# Mutating a nanobody against a Cryomorphaceae phosphoesterase

The target was a phosphoesterase, or possibly one domain of it, from a Cryomorphaceae bacterium.

Target sequence: MLLDKRPLILTLKLNPEAELFFNKLREEYFPPERNYLKAHLTLFHALPGEQLSEIQSGLKEIAGKTIPFQLKPESWKAIGKGVAFILDCPELISLHQQLQSRWTSHLTRQDAQKLWPQITIQNKVSLEEARITMDKIKDLRPPPIQGIGFNLFYYDNGPWEFIESYFFP

Starting nanobody, numbered sequentially: QVQLVESGGGLVQAGGSLRLSCAASGSISDINFIGWYRQAPGKQRELVAAIIRPSMIVYADSVKGRFTLSRDNAKNTVYLQMNSLKPEDTAVYYCNVDPVLSYWGQGTQVTVSS

Folding the sequences together gives this model.
Amino acid sequence: MLLDKRPLILTLKLNPEAELFFNKLREEYFPPERNYLKAHLTLFHALPGEQLSEIQSGLKEIAGKTIPFQLKPESWKAIGKGVAFILDCPELISLHQQLQSRWTSHLTRQDAQKLWPQITIQNKVSLEEARITMDKIKDLRPPPIQGIGFNLFYYDNGPWEFIESYFFP
Amino acid sequence: QVQLVESGGGLVQAGGSLRLSCAASGSISDINFIGWYRQAPGKQRELVAAIIRPSMIVYADSVKGRFTLSRDNAKNTVYLQMNSLKPEDTAVYYCNVDPVLSYWGQGTQVTVSS
Repeated sequence: MLLDKRPLILTLKLNPEAELFFNKLREEYFPPERNYLKAHLTLFHALPGEQLSEIQSGLKEIAGKTIPFQLKPESWKAIGKGVAFILDCPELISLHQQLQSRWTSHLTRQDAQKLWPQITIQNKVSLEEARITMDKIKDLRPPPIQGIGFNLFYYDNGPWEFIESYFFP
Repeated sequence: QVQLVESGGGLVQAGGSLRLSCAASGSISDINFIGWYRQAPGKQRELVAAIIRPSMIVYADSVKGRFTLSRDNAKNTVYLQMNSLKPEDTAVYYCNVDPVLSYWGQGTQVTVSS
């Protein structure tokens, strides 16, 4: 029996207002030939694909017990070859820690680290281009940002392959 | 607090146009987010277009190319120009500045006949 071994990526599902805002910025500032993805807030980068059923069961249980929550906008930040938006959300940190504890035996080094919530709107550009972007957007503030669920994908070296959304009630 | 009142709805044939107005009780130049939403019977309220300060405008895919959002700061009003209307656009339309924590108004009914 062949199992899909591709890593799983878990993102926080955002409210439509935030999705449209960050996707618009990504459309404008991400190099178009490399912009395979919609804007996202990654929770886990490489969960084991062969454990898909266990991962999905945990997501269903935790999502079912989670009430939508707001994320506090913090700041724009240069991230070397690009720009990301930094968020402050103790509720998300706690939720992430619950998932880490549930999947302890399945975590890579990266996924075992503390979450730093961020949404990338630009990457793979020069340092100078990132600085120009920062200057252009310095006064731009996002709309209200809310976590409303989880999105689960297979990692692929281009567009990610969507599996399922899990909504907070 | 800024109060918002929707107007400009009505009955129109498919392919027609309407312009909705969102009139504010005070200045809109400093408001960070102003969104237009719609809710059809039996469906969830959905975002159709928004202005985000200073001048960023976003549209839902379902209305892109047909709807145009604009503002007139002197009149403290945001307009939603709706062209090429379809029966699927039939809904009550609302404007709002904070859809998570804000009161929703009465809205304005748009009905598109086939």

All structures and binding effects described here were computed, and none was measured.

## Step 1: V58->N

The CDR2 mutation V58->N was predicted to destabilize the complex severely. Valine had rested against L20 and K24 on a target helix, whereas the mutant could not be placed reliably. Asparagine's polar amide probably suited this surface poorly, since both leucine and the stem of lysine offer hydrocarbon.

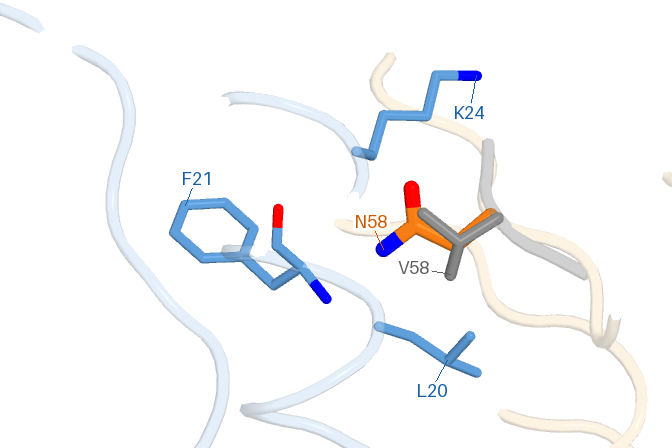
V58->N is shown near target L20, F21 and K24, with the old side chain gray, the new one orange and target residues blue. These views use one predicted model apiece and draw its polar contacts as dashes; the text follows the consensus of the predictions, so the two can differ.

## Step 2: P54->V + V58->I + L101->F

These mutations in CDR2 and CDR3 ranked far lower than the parent sequence. Binder P54 and L101 had only grazed target L140 and Q70, respectively, while V58 had met target L20 and K24. Every replacement was hydrophobic, yet no dependable binding mode emerged, and the loss could not be assigned to one mutation.

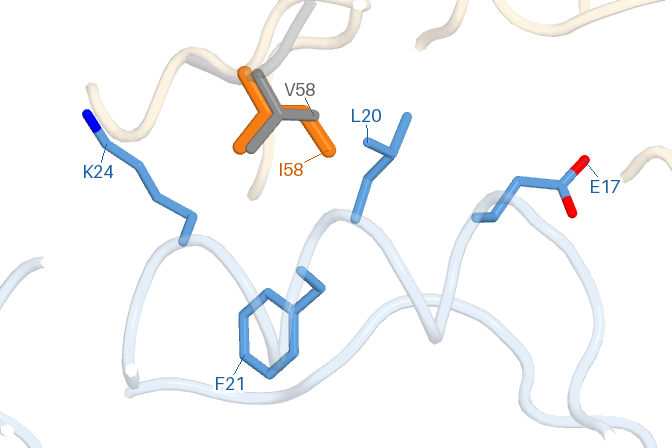
V58->I is shown with target E17, L20, F21 and K24.

## Step 3: F33->T

The calculation strongly disfavored F33->T in CDR1. The phenyl ring had bridged target E17, P143 and P144, and with threonine the nanobody's placement became uncertain. Aromatic rings stack well against prolines, and a short, polar side chain probably could not span the same gap.

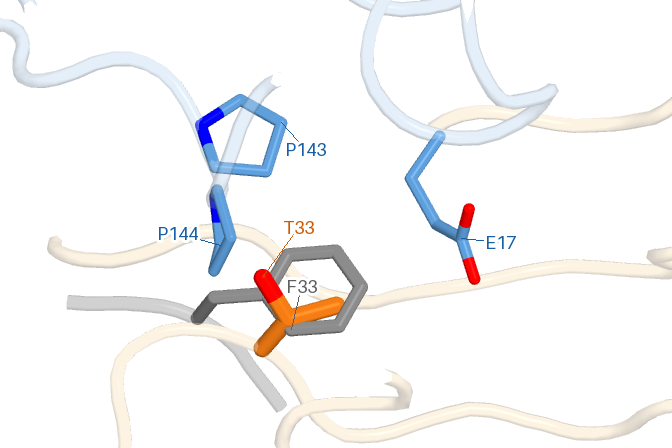
F33->T appears beside target E17, P143 and P144.

## Step 4: N32->T + I52->S + P54->E

This combination was predicted to weaken binding greatly. In CDR1, N32 had hydrogen-bonded to the target backbone at R141 and P142. In CDR2, I52 had covered target F21, and P54 had brushed target L140. No credible complex was obtained. Lost hydrogen bonds, reduced hydrophobic cover or the added charge could each have contributed.

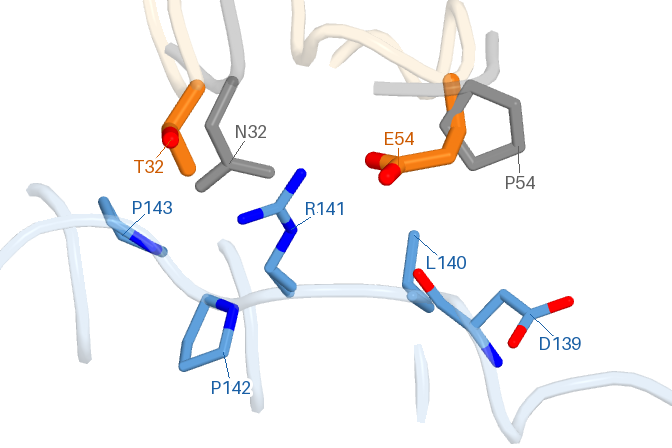
N32->T and P54->E are drawn with target residues D139 through P143.

## Step 5: V58->I

Alone, V58->I ranked higher and entered the parent sequence. Isoleucine kept the contacts with target L20 and K24 and also reached F21, plausibly burying more nonpolar surface. The loss in step 2 therefore seemed to involve the other two mutations, by themselves or in combination with this one.

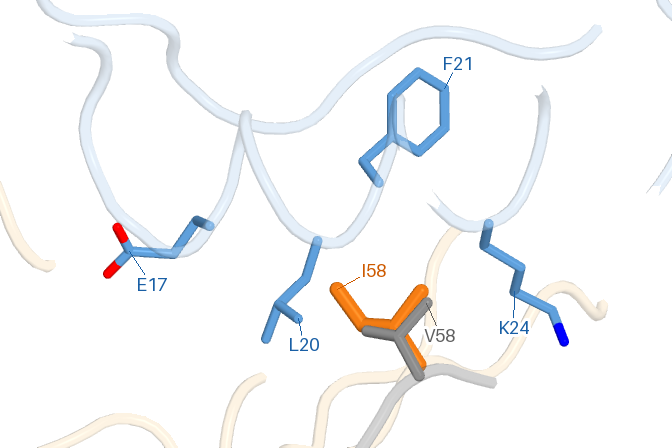
V58->I is displayed against target E17, L20, F21 and K24.

## Step 6: M56->S + I58->D + Y59->E

These three CDR2 mutations were heavily disfavored by the calculation. Binder M56 and I58 had together covered target L20, F21, K24, L25 and L140, while Y59 had skimmed L20. The mutant had no well-defined placement. Although acids might have paired with target K24, putting polar and charged groups over this largely hydrophobic patch probably cost too much.

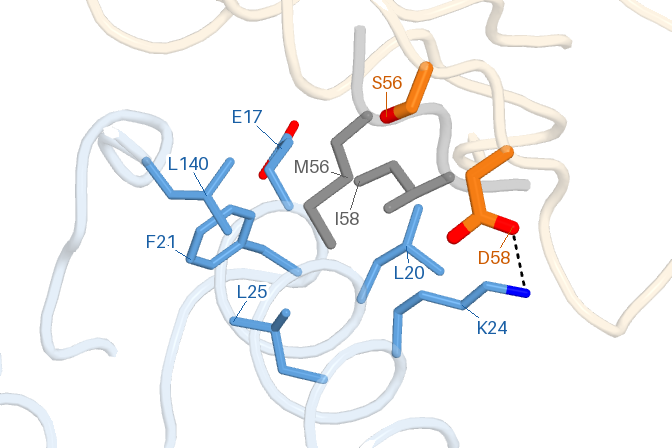
I58->D and M56->S are shown with target E17, L20, F21, K24, L25 and L140.

## Step 7: I52->Y + R53->S + P54->G

This CDR2 set was predicted to stabilize the complex, and all three mutations were carried forward. Tyrosine retained isoleucine's contacts with target F21 and P143 and added a hydrogen bond to the target backbone at E17. Binder R53 had placed a positive charge near target R141. Serine instead lay against L140 and R141 and hydrogen-bonded to the latter's backbone. Glycine, like proline, hardly met target L140.

Elsewhere, the binder's D30 backbone gained a hydrogen bond to target R141, while binder N32 lost one and framework L47 lost contact with target E17 and L20. Relief of repulsion and the new hydrogen bonds were plausible benefits, but their shares could not be separated.

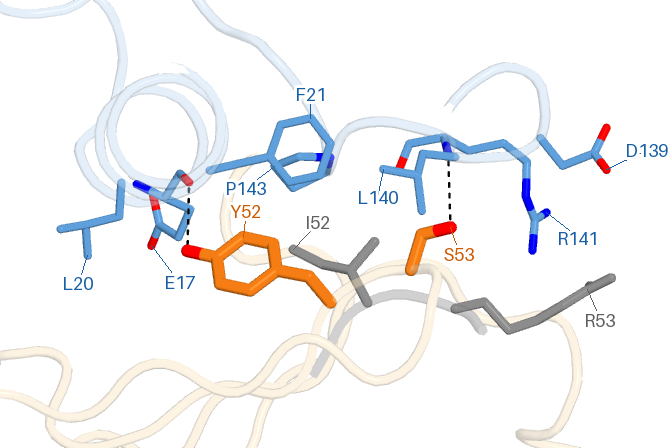
I52->Y and R53->S appear among target E17, L20, F21, D139, L140, R141 and P143.

## Step 8: Y52->F + G54->Y + L101->I

A large drop in predicted binding followed these mutations. Phenylalanine still met target F21 and P143 and reached L20, but the hydrogen bond to the E17 backbone disappeared. The new Y54 hydrogen-bonded to target R141, I101 loosened the contact with target Q70, and binder M56 left target K24. The missing hydroxyl at position 52 may have mattered, though it was not tested alone.

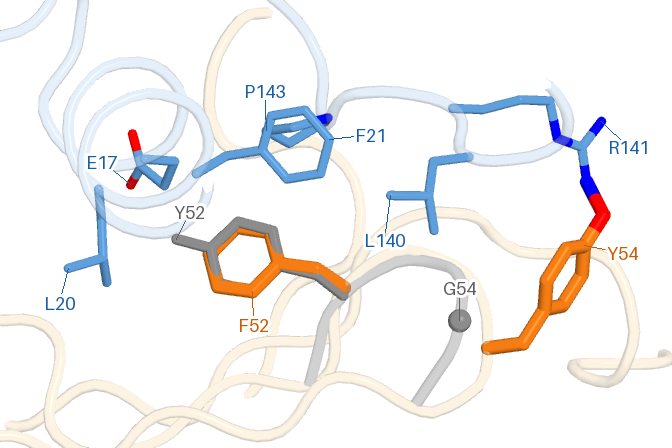
Y52->F and G54->Y are shown with target E17, L20, F21, L140, R141 and P143.

## Step 9: M56->L

M56->L left the ranking essentially unchanged, so methionine was retained. It had contacted target F21, K24 and L25, whereas leucine met F21 and L140. Binder L47 and I58 gained contacts with the target helix as D30, D98 and V100 lost contacts elsewhere. Either hydrophobic side chain apparently covered target F21 adequately.

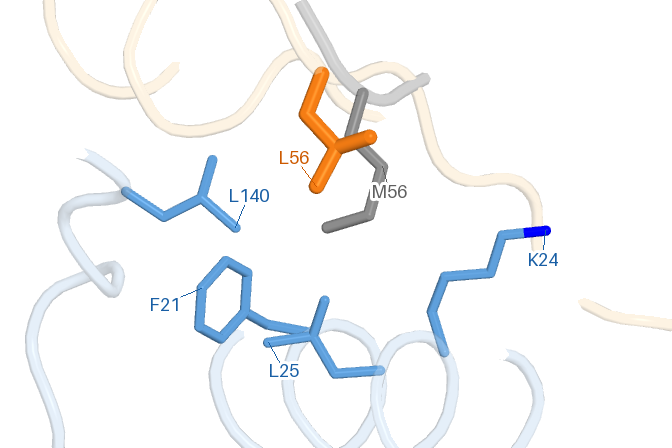
M56->L is drawn beside target F21, K24, L25 and L140.

## Step 10: D98->Y

The calculation was largely indifferent to D98->Y in CDR3, and the parent sequence stayed. Aspartate had touched target P144, but tyrosine found no lasting partner. The contact with P144 therefore seemed to contribute little.

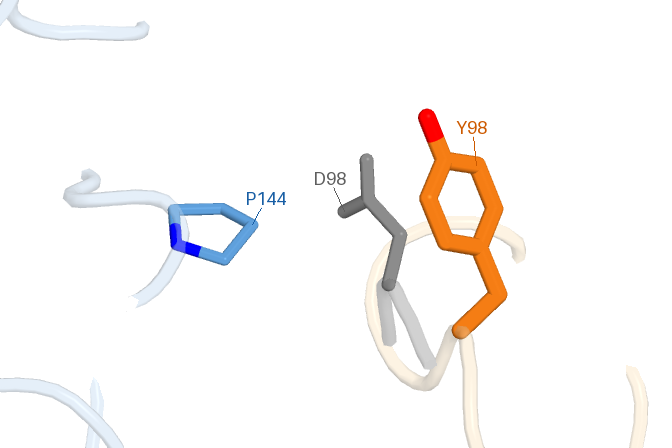
D98->Y is shown near target P144.

## Step 11: L101->P

L101->P was predicted to destabilize the complex markedly. Leucine's contact with target Q70 vanished, as did hydrogen bonds from binder D30 and N32 to target R141 and P142. Since the Q70 contact had also disappeared harmlessly in step 10, a likelier cause was that proline constrained the CDR3 backbone and shifted the wider interface.

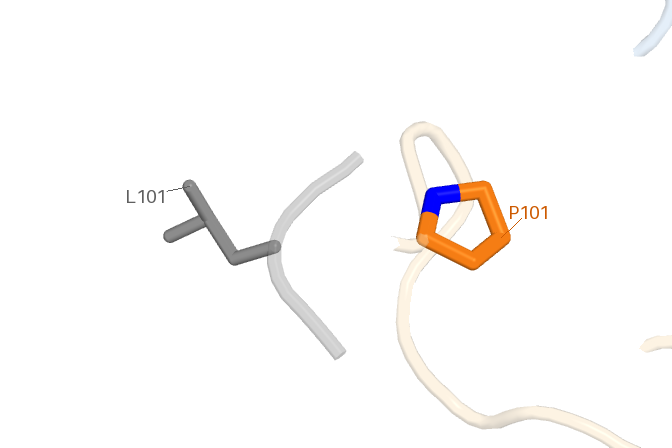
L101->P is shown with the old binder superimposed on the new pose and no target residue close enough to draw.

## Step 12: N32->I + S53->R + G54->F

This trio ranked far below the parent sequence. Binder N32 and S53 had hydrogen-bonded to the target backbone at P142 and R141, respectively, and G54 had lain at the edge of target L140. The mutant's binding mode was unresolved. Returning a positive charge near target R141 and crowding that loop were possible causes, neither of them isolated.

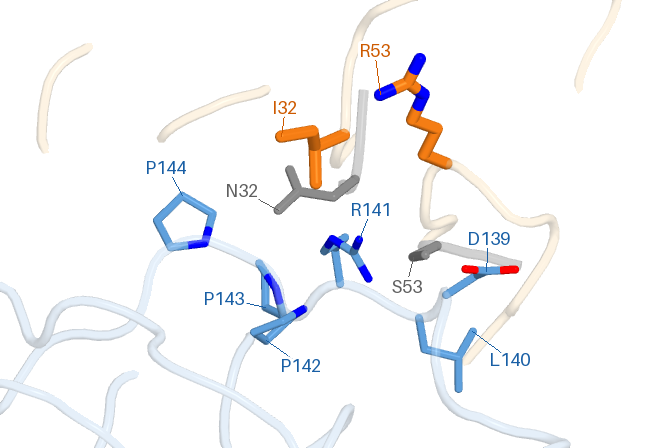
N32->I and S53->R appear with target residues D139 through P144.

## Step 13: I58->A

I58->A was predicted to strengthen binding and joined the parent sequence. Alanine still contacted target L20 and K24, while framework L47 gained contacts with target P16, E17 and L20. Binder D30, N32 and S53 gave up some interactions with target L140 and R141. In this remodelled CDR2, the smaller side chain may have let the framework settle against the helix.

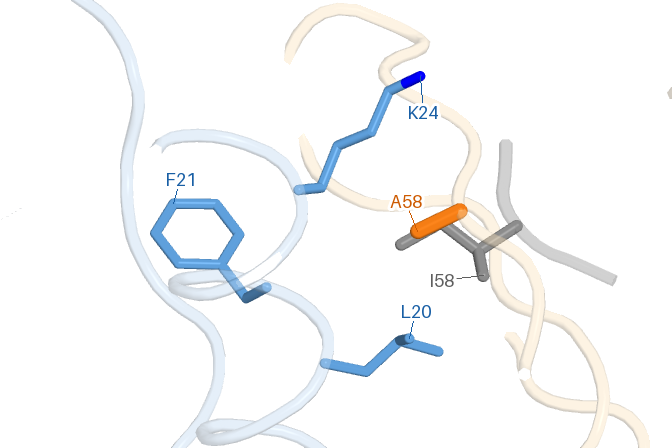
I58->A is displayed against target L20, F21 and K24.

## Step 14: N32->V

N32->V ranked about level with the parent sequence and was not kept. Asparagine had hydrogen-bonded to target R141, whereas valine simply leaned against it. Nonpolar contact apparently compensated, or the hydrogen bond had been worth little.

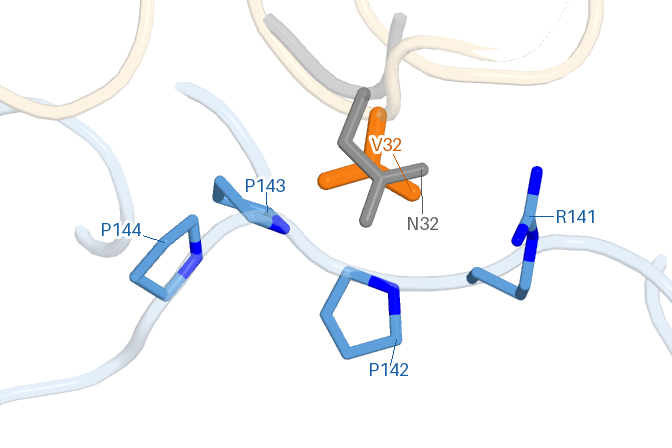
N32->V is shown beside target R141, P142, P143 and P144.

## Step 15: A58->V

The calculation disfavored A58->V, so alanine remained. Both side chains met target L20 and K24, but with valine, binder L47 lost target P16. Framework D61 also lost its salt bridge to target K38, along with an unfavorable approach to target E27. Altered framework seating was a possible cause. Size alone was no explanation, because isoleucine had outranked valine in an earlier background.

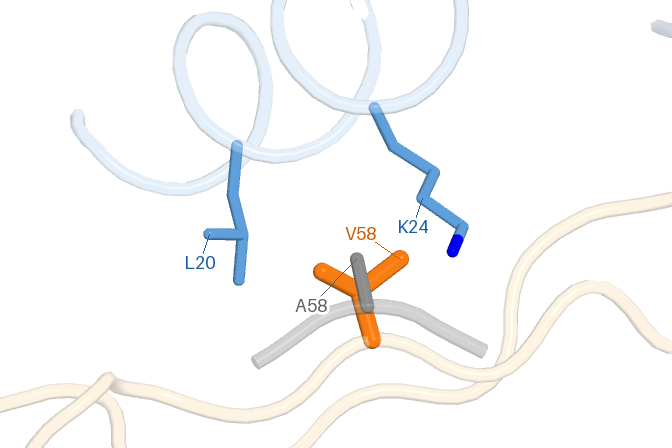
A58->V is drawn with target L20 and K24.

## Step 16: S53->G

S53->G was predicted to be roughly neutral, and serine was retained. Glycine lost the hydrogen bond to the target backbone at R141, and binder F33 lost contact with target P143. This tolerance suggested that any benefit of serine in step 7 had come more from removing arginine than from adding a hydrogen bond.

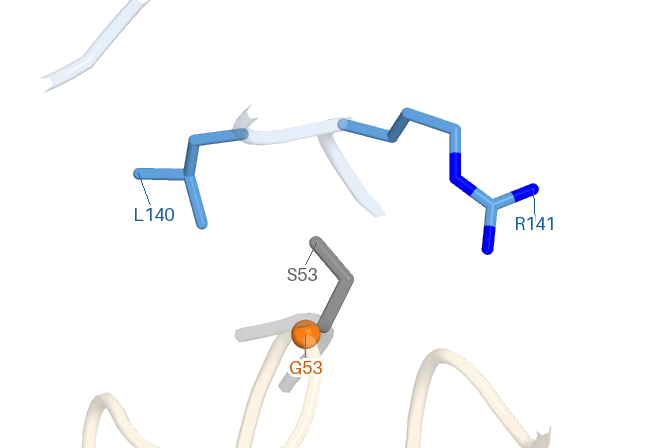
S53->G appears near target L140 and R141.

## The resulting design

The best design came from step 13 and differed from the start by I52->Y + R53->S + P54->G + V58->A. It ranked far higher than the starting nanobody, and its interface was predicted with confidence.

Final sequence: QVQLVESGGGLVQAGGSLRLSCAASGSISDINFIGWYRQAPGKQRELVAAIYSGSMIAYADSVKGRFTLSRDNAKNTVYLQMNSLKPEDTAVYYCNVDPVLSYWGQGTQVTVSS

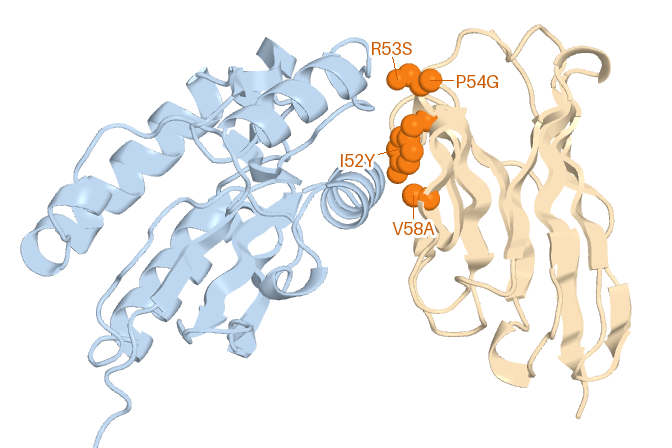
The whole final complex is shown with the target pale blue, the binder pale orange and side chains that differ from the start as orange spheres.

## What the target wants from a binder

The predictions favored nonpolar cover over the target's helical L20, F21, K24 and L25. Binder position 56 accepted methionine or leucine, and position 58 did best with alanine in the final background. Aromatic residues bridged the helix and the loop: binder F33 between target E17 and P143, and binder Y52 between target F21 and P143, with hydrogen bonds to the helix backbone.

Near target R141, the predictions accepted small, uncharged residues: serine or glycine at binder position 53, and asparagine or valine at 32. The modelled interface also included framework Y37 hydrogen-bonded to target E17, framework L47 against the helix, and salt bridges from binder D30, D61 and K64 to target R141, K38 and E27, respectively. None of those binder positions was mutated.

The clearest changes to avoid, according to the predictions, were asparagine at binder position 58, threonine at 33 and proline at 101. Arginine at 53, bulky residues at 54 and acids over the hydrophobic patch also looked unfavorable, although that evidence came only from combined mutations.